# Designing a minibinder against a bacterial HPt domain-containing protein

Target, an HPt domain-containing protein: MEAINNLRSLGDEGDDTFLREIITIYLEDTPLRIADLKKSFHDGDKALFTRSAHTIKGSSANVGSSRVRSIAEQIEQRSKVEPIAGLADLIKELDQAYAEASKRLASYQV

Starting binder: NKILRKIKKWLKRFYYLYEFFFPPFLDDDGPPPSSESDRRYYEESAERFFRYLERFLRRFEREIEEEIERERQ

This is the structural model for those sequences.
């Protein structure tokens, strides 16, 4: 997917300010969403867990964080059909995927 | 005209920001909020969206004002 190119197309010619703003928002917001996912996991709150995963999936697609999106999708879909207590390993994979994505995306912030 | 083109571009940016915080449920992917924590999550998402929206609106206003001033010259 050419998500970064799509973000550039919403900016002015030769101006990456919008792209950088969206990436900054993603890097500020996504840790909070992952924290919500983990809290809902510990609390057994399936509705919040599924919604948190849905938001992470959508925002990651928008910035081209394909691995984060894929894991968030798996978390979201499995949370609808099985107890969330069994998804701890996917949450750990999500953490790692986000750490990798955040390092790559940080180059757009400068 | 240049002002109208700039407004159209900003409308696309505002819509993109909205979808970033509220990605659509294309099927029956998500129910409406049904728990207190899920409801609080939605409210917190809206609060964050409006904070970023405020930043976008200020920049939008500056860019429109600058374009109007350029057209006066």
């Amino acid at each position: 997917m050419e998500a970064i190119n799509n973000l550039r197309s919403l900016g002015d010619e030769g101006d990456d300010t919008f792209l950088r703003e969206i990436i900054t928002i993603y890097l500020e917001d996504t840790p909070l969403r992952i924290a919500d996912l983990k809290k809902s996991f510990h609390d057994g709150d399936k509705a919040l867990f599924t919604r948190s995963a849905h938001t992470i999936k959508g925002s990651s697609a928008n910035v081209g964080s394909s691995r984060v999106r894929s894991i968030a999708e798996q978390i979201e879909q499995r949370s609808k059909v099985e107890p969330i207590a069994g998804l701890a390993d996917l949450i750990k994979e999500l953490d790692q995927a986000y750490a990798e994505a955040s390092k790559r995306l940080a180059s757009y912030q400068v | 005209n240049k002002i109208l083109r700039k407004i159209k571009k900003w409308l696309k940016r505002f819509y993109y920001l909205y979808e970033f915080f509220f990605p659509p449920f294309l099927d029956d992917d998500g129910p409406p909020p049904s728990s207190e924590s899920d409801r609080r999550y939605y409210e917190e998402s809206a609060e964050r969206f409006f904070r970023y929206l405020e930043r976008f609106l200020r920049r939008f206003e500056r860019e429109i004002e600058e374009e109007i001033e350029r057209e006066r010259q």

All structures and binding outcomes described here were computed, not measured.

## Round 1

The replacements were p.Lys9Asn/p.Leu17Tyr/p.Asp38Lys. In the binder's first helix, Lys9 touched target Leu10 and hydrogen-bonded to the Gly11 backbone, while Leu17 grazed target Ile25. In its second helix, Asp38 formed a salt bridge with target Arg51.

The variant was predicted to bind worse than the starting design. Tyr17 rested on target Ile25, but Asn9 lost the hydrogen bond and Lys38 the salt bridge. A positive charge beside the target's arginine plausibly contributed.

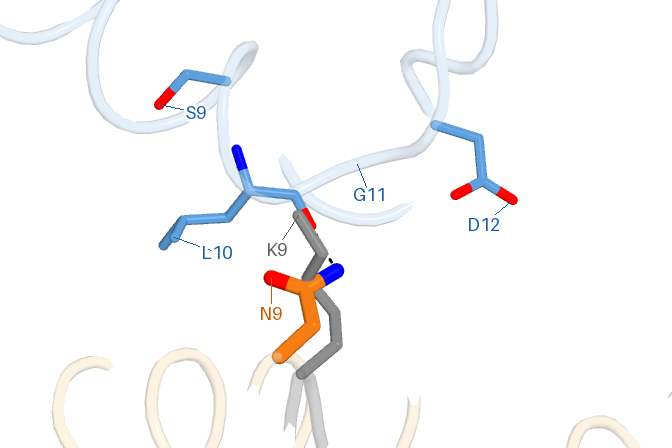
Binder p.Lys9Asn near target Leu10, Gly11 and Asp12, with the old side chain gray, the new one orange and target residues blue. These views use one predicted model apiece and draw its polar contacts as dashes; a bond that most other predictions lack is treated as absent in the text.

## Round 2

In p.Leu17Tyr/p.Asp29Phe/p.Asp38Pro, binder Leu17 and Asp38 changed again, along with Asp29, a loop residue without a steady target contact.

The predicted effect was negative. Tyr17 and Phe29 only brushed target Ile22 and His54, respectively, and Pro38 left target Arg51 behind. Proline cannot form the salt bridge and may also have strained the helix.

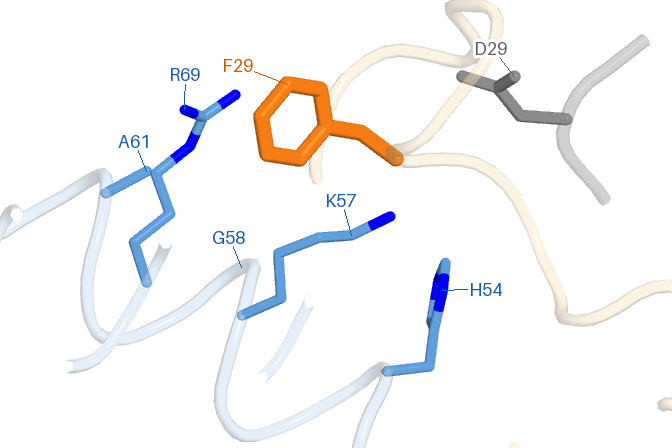
Binder p.Asp29Phe near target His54, Lys57 and Gly58, with the old binder laid onto the new pose.

## Round 3

The single replacement p.Tyr42Leu altered a second-helix residue that had no lasting contact with the target.

Predicted binding was essentially unchanged, and the starting design stayed. Leu42 lay against target Arg51, but this extra contact brought no evident benefit.

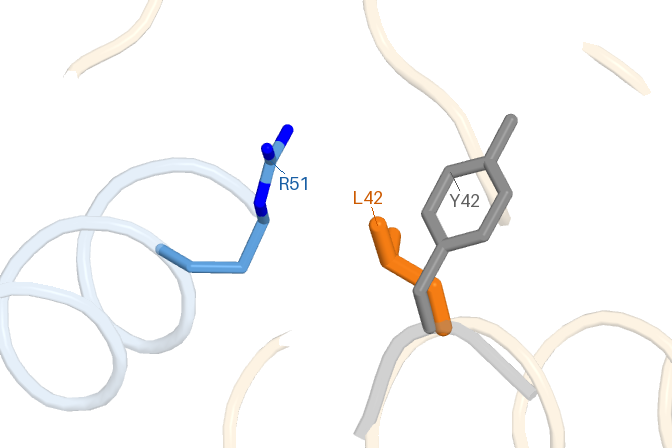
Binder p.Tyr42Leu beside target Arg51.

## Round 4

Next came p.Arg13Tyr/p.Pro32Tyr/p.Ser35Phe. Binder Arg13 engaged the target's Leu10 backbone, Asp12 and Phe18. In the binder's loop, Pro32 and Ser35 skimmed target Arg51 and Asp45, respectively.

This combination was predicted to bind worse. Tyr13 lay against target Phe18, Glu21 and Ile22 but lacked the arginine's polar bonds, and neither new loop aromatic found a partner. The binder's Lys9 and Tyr16 also lost hydrogen bonds, suggesting a disturbed first helix.

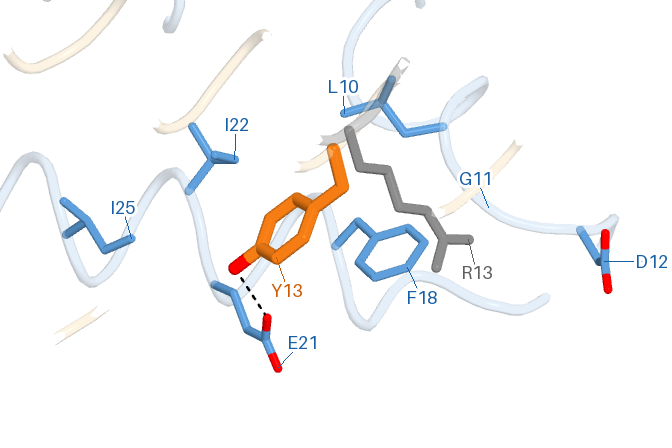
Binder p.Arg13Tyr among target Leu10, Asp12, Phe18, Glu21 and Ile22.

## Round 5

The set p.Pro32Tyr/p.Ser37Leu/p.Ser45Tyr combined the loop proline near target Arg51 with two second-helix serines. Binder Ser37 hydrogen-bonded to target Asp45, and Ser45 to target Arg33.

The predicted effect was negative. Tyr32 and Leu37 made only glancing contacts, and Tyr45 leaned on target Arg33 without a hydrogen bond. Small polar side chains may have suited these charged partners better.

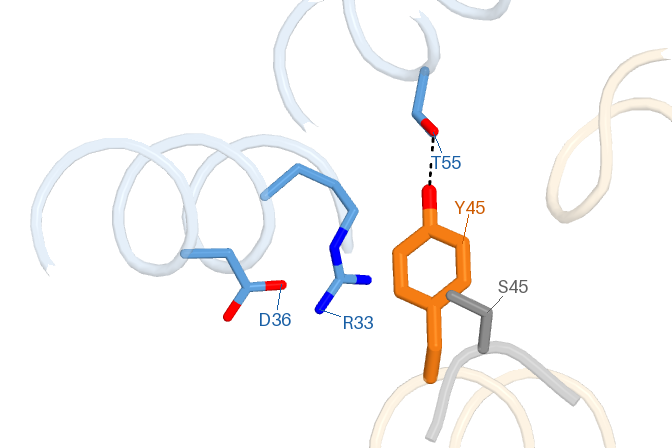
Binder p.Ser45Tyr near target Arg33, Asp36 and Thr55.

## Round 6

All of p.Tyr16Gly/p.Leu17Ala/p.Phe21Trp lay in the first helix. Binder Tyr16 covered target Leu7, Leu10, Phe18, Ile22 and Asn62, also bonding to the Asn62 backbone. Binder Phe21 rested on target Ile25, which Leu17 grazed.

The variant was predicted to bind far worse, and no reliable bound arrangement emerged. Glycine probably left the hydrophobic patch uncovered and loosened the helix, although the other replacements could have contributed.

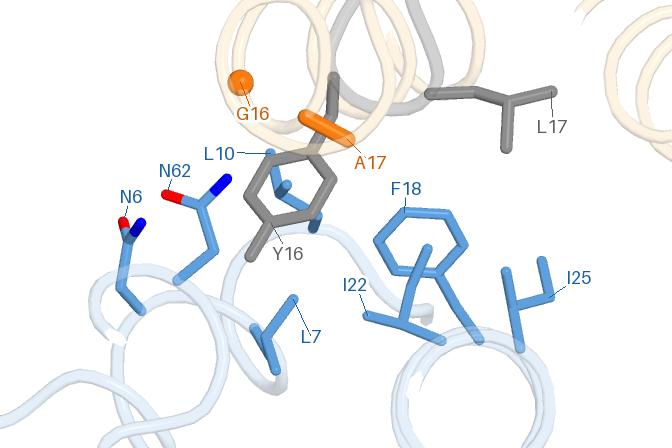
Binder p.Tyr16Gly/p.Leu17Ala near target Leu7, Leu10, Phe18, Ile22 and Ile25, with the variant laid onto the earlier design's pose.

## Round 7

The replacement p.Phe20Leu changed a first-helix ring that sat against target Ile22, Ile25, Tyr26 and Ser59.

It was predicted to bind better and became the best design so far. Leu20 kept those partners except Tyr26, so a smaller aliphatic side chain may have fitted more comfortably. The gain came although binder Arg13 lost its bridge to target Asp12, and Tyr16 lost its Ile22 contact and Asn62 hydrogen bond.

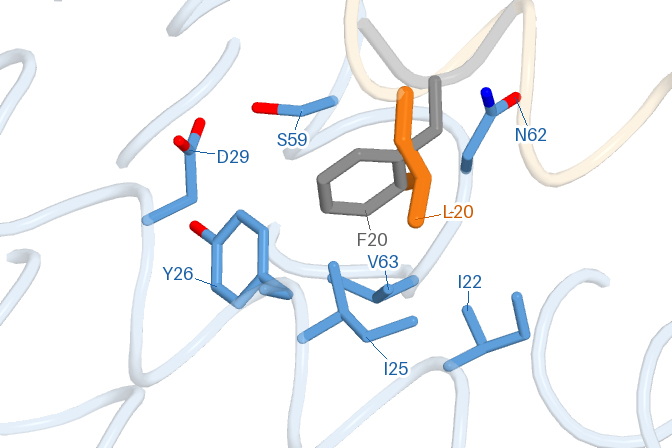
Binder p.Phe20Leu among target Ile22, Ile25, Tyr26 and Ser59.

## Round 8

With p.Asp38Glu, the binder acid paired with target Arg51 grew by one carbon.

The predicted effect was neutral, and the replacement was not kept. Glu38 preserved the salt bridge and reached target Ala47, suggesting that either length could serve.

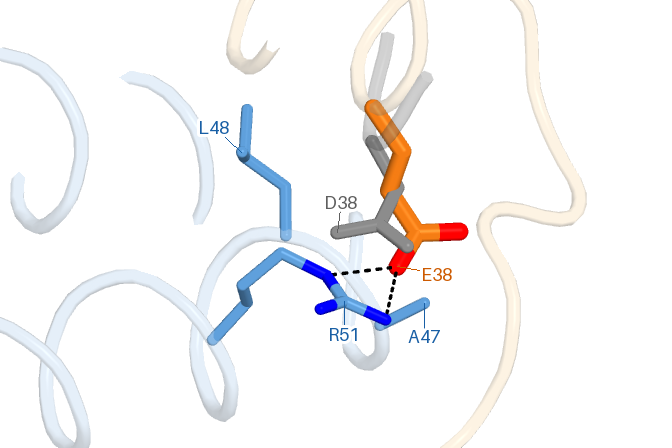
Binder p.Asp38Glu near target Ala47, Leu48 and Arg51.

## Round 9

This round tested p.Tyr16Val/p.Pro24Gly/p.Asp38Glu. Binder Tyr16 now touched target Leu7, Leu10 and Asn62, loop residue Pro24 brushed target His54, and Asp38 paired with target Arg51.

The predicted effect was positive, and all three were carried forward. Val16 settled on target Phe18 and Ile22, Gly24 had no steady contact, and Glu38 kept the bridge. Since Glu38 alone had been neutral, valine's hydrophobic fit or a more flexible loop seemed likelier explanations, though neither was isolated.

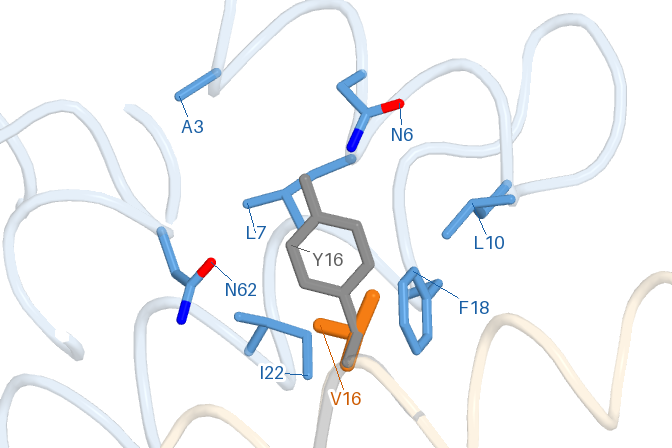
Binder p.Tyr16Val among target Leu7, Leu10, Phe18, Ile22 and Asn62.

## Round 10

The replacements p.Val16Trp/p.Leu17Ile/p.Arg48Tyr spanned both helices. Binder Val16 sat on target Phe18 and Ile22, and Leu17 grazed target Ile25. Binder Arg48 touched target Leu32 and formed a salt bridge with Asp29.

The result was predicted to bind far worse than the best design so far. Trp16 spread across target Asn6, Leu7, Leu10, Phe18 and Asn62 but left Ile22. Ile17 moved onto target Phe18, binder Phe56 lost that partner, and Tyr48 held nothing. Crowding and the missing bridge may both have mattered.

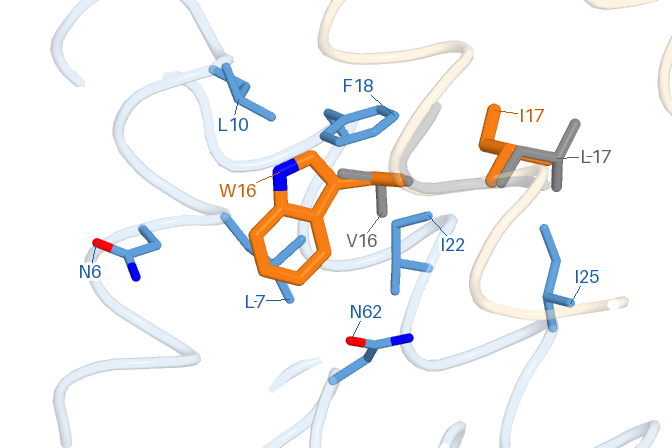
Binder p.Val16Trp/p.Leu17Ile near target Leu7, Leu10, Phe18, Ile22 and Asn62.

## Round 11

In p.Tyr41Lys, the outgoing second-helix tyrosine hydrogen-bonded to target Arg33 and Thr55 and touched Asp36, Leu48 and Ser52.

Predicted binding stayed about level, so the tyrosine remained. Lys41 kept the Leu48 contact and formed a salt bridge with target Asp36. That perhaps offset the hydrogen bonds lost here and at binder Tyr42 and Ser45.

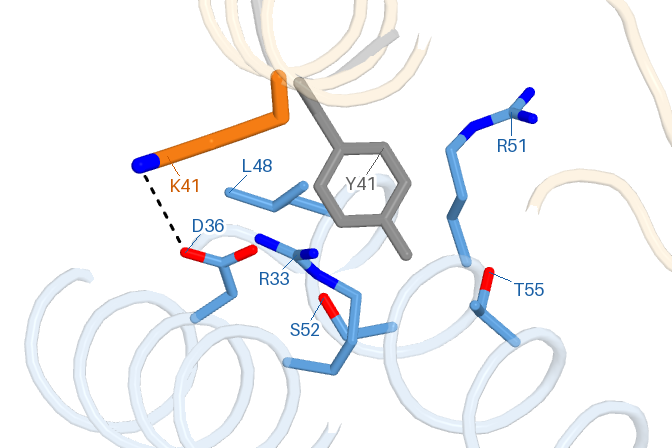
Binder p.Tyr41Lys among target Arg33, Asp36, Leu48 and Thr55.

## Round 12

The replacements were p.Gly30Ser/p.Ser35Thr/p.Tyr52His. Binder loop residues Gly30 and Ser35 had no steady contacts, while Tyr52, in the second helix, lay on target Ile25 and hydrogen-bonded to Glu28.

The variant was predicted to bind better and became the best design so far. His52 kept Ile25 but lost the hydrogen bond, and Ser30 and Thr35 just reached target His54 and Ala47, respectively. These contacts did not explain the gain.

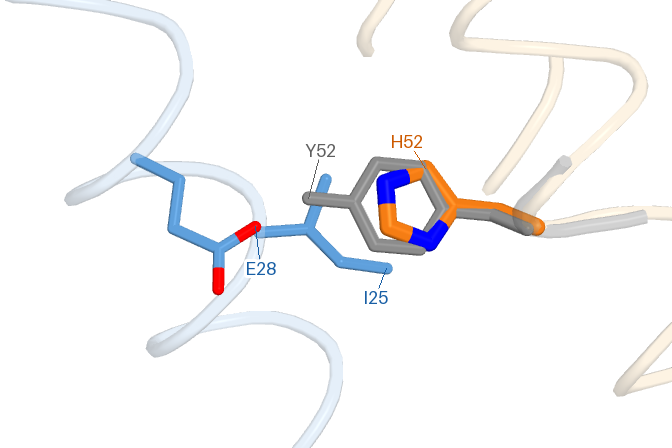
Binder p.Tyr52His beside target Ile25 and Glu28.

## Round 13

Charges shifted in p.Ser30Asp/p.Glu38Arg/p.Arg55Asn. Binder Ser30 brushed target His54, Glu38 bridged to target Arg51, and second-helix Arg55 bridged to target Glu21.

The predicted effect was negative. Asp30 took over target Arg51 and Arg38 paired with target Asp45, while Asn55 made no steady contact. The new salt bridges apparently did not make up for those they replaced.

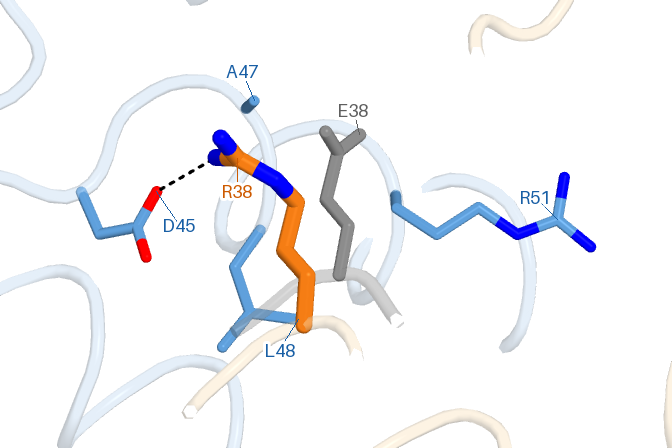
Binder p.Glu38Arg near target Asp45, Ala47, Leu48 and Arg51.

## Round 14

The replacement p.Lys9Arg exchanged a binder lysine that touched target Leu10, hydrogen-bonded to the Gly11 backbone and now also bridged to Asp12.

Predicted binding hardly moved, and lysine stayed. Arg9 retained the Leu10 contact and salt bridge without the hydrogen bond, suggesting that either long, positive side chain sufficed.

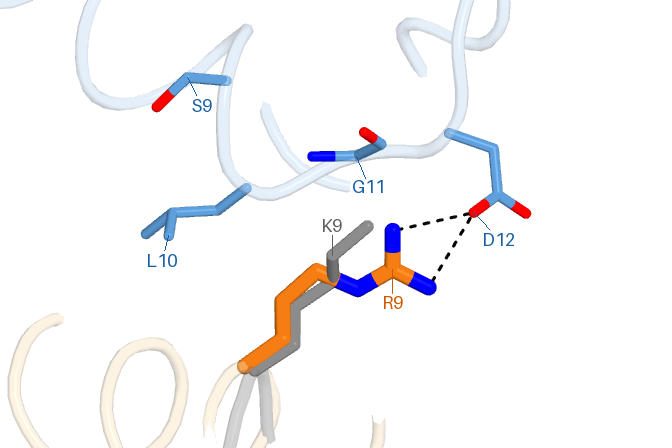
Binder p.Lys9Arg near target Leu10, Gly11 and Asp12.

## Round 15

In p.Glu19Arg, the charge was reversed on a first-helix residue that only skimmed target Asn62.

The predicted effect was neutral, and the replacement was dropped. Arg19 lay against target Asn62 and hydrogen-bonded to it, but such a bond at the interface's edge may gain little over one with water.

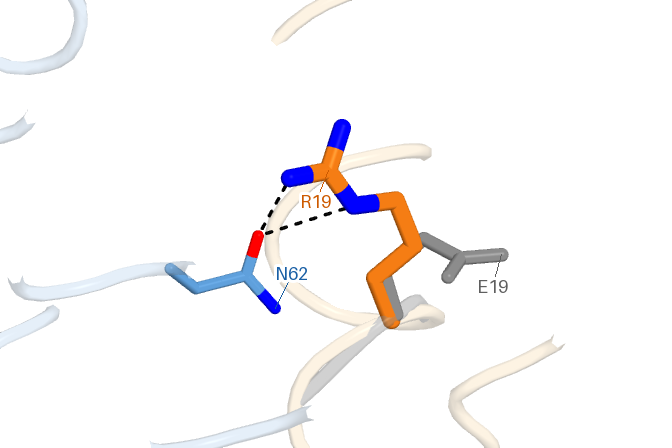
Binder p.Glu19Arg beside target Asn62.

## Round 16

Next was p.Lys12Arg/p.Pro31Ala/p.Glu38Arg. Binder Lys12 rested on target Leu10. Target Arg51 was held both by the loop backbone at Pro31 and by Glu38.

This variant was predicted to bind worse. Arg12 kept its contact, but Ala31 disengaged, Arg38 turned to target Asp45, and binder Ser37 lost its bond to that aspartate. Releasing target Arg51 was a likely cost.

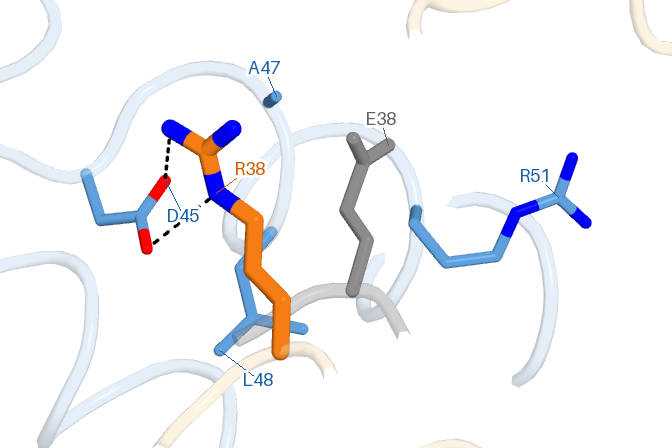
Binder p.Glu38Arg with target Asp45, Ala47, Leu48 and Arg51.

## Round 17

In p.Arg13Glu/p.Leu17Ile/p.Glu38Asp, binder Arg13 had bonded to the target's Leu10 backbone and touched Phe18. Leu17 had grazed target Ile25, and Glu38 had paired with target Arg51.

The predicted effect was strongly negative. Asp38 kept the bridge, but Glu13 lost the backbone bond and brought negative charge near target Asp12 and Glu21, probably causing repulsion. Ile17 again moved onto target Phe18, as in round 10, so it also remained suspect.

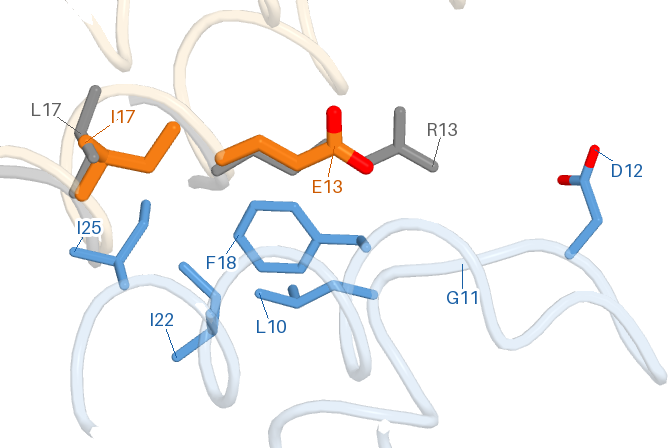
Binder p.Arg13Glu/p.Leu17Ile near target Leu10, Asp12, Phe18 and Ile25.

## Round 18

The set p.Leu20Ala/p.Pro33Lys/p.Glu38Gln changed binder Leu20, seated on target Ile22, Ile25 and Ser59, and two neighbors of target Arg51: the glancing loop residue Pro33 and the bridging Glu38.

It was predicted to bind worse. Ala20 lost target Ser59, Lys33 still barely reached Arg51, and Gln38 traded the salt bridge for a hydrogen bond to target Asp36. An underfilled site and the missing charge were both plausible causes.

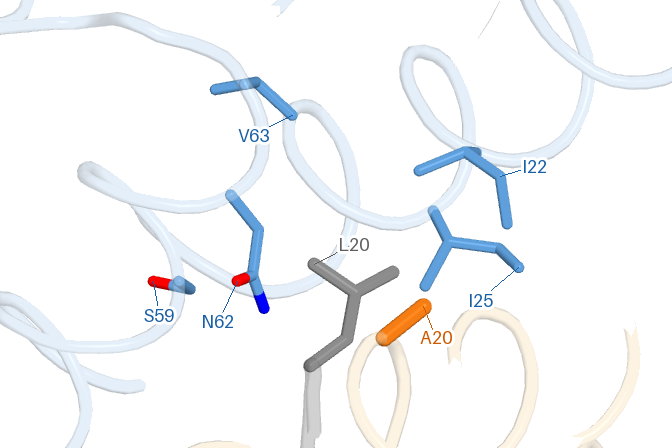
Binder p.Leu20Ala near target Ile22, Ile25 and Ser59.

## Round 19

With p.Leu20Met/p.Ser37Gln/p.Tyr42Phe, the same binder leucine changed alongside Ser37 and Tyr42, which hydrogen-bonded to target Asp45 and Arg51, respectively.

Predicted binding was about the same, and nothing was carried forward. Met20 touched target Ile22, Tyr26, Ser59 and Asn62, while both hydrogen bonds disappeared. Either those bonds mattered little or methionine compensated.

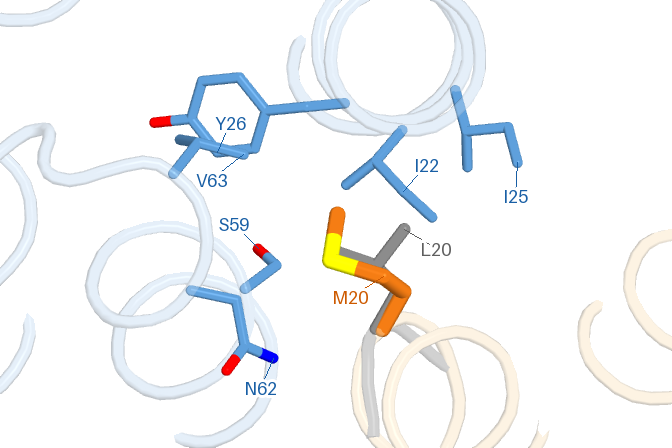
Binder p.Leu20Met among target Ile22, Ile25, Tyr26, Ser59 and Asn62.

## The best design and what the predictions favored

The best design came from round 12 and carried p.Tyr16Val/p.Phe20Leu/p.Pro24Gly/p.Gly30Ser/p.Ser35Thr/p.Asp38Glu/p.Tyr52His. It was predicted to bind far better than the starting design, with a confidently modelled interface.

Final binder: NKILRKIKKWLKRFYVLYELFFPGFLDDDSPPPSTESERRYYEESAERFFRHLERFLRRFEREIEEEIERERQ

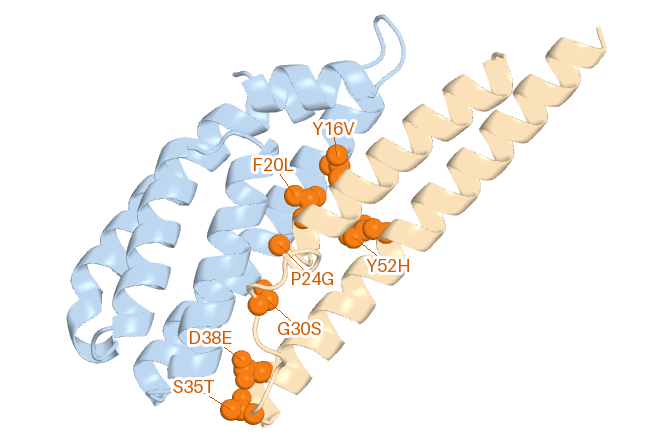
The whole final complex, with the target pale blue, the binder pale orange and side chains differing from the start as orange spheres.

On the hydrophobic patch around target Phe18, Ile22 and Ile25, the predictions favored modest aliphatic side chains: valine at binder position 16 and leucine, or possibly methionine, at 20. Binder Phe21, His52 and Phe56 completed the cover. Only Leu20 improved the prediction in isolation, so the other preferences were less certain.

Around that patch, the favored designs matched charges. Binder position 9 took lysine or arginine beside target Asp12, and Arg13 held the target's Leu10 backbone. Binder Arg48 paired with target Asp29, and Arg55 and Arg59 with target Glu21. Target Arg51 was met by an acid at binder position 38 and the loop backbone at Pro31 and Pro32. Binder position 41 accepted tyrosine or lysine.

The predictions argued against glycine or tryptophan at binder position 16, alanine at 20, an acid at 13, replacing Leu17, adding loop aromatics and removing the acid at 38, though each was tested only in combination. They favored a close hydrophobic fit with matched charges over simply adding contacts.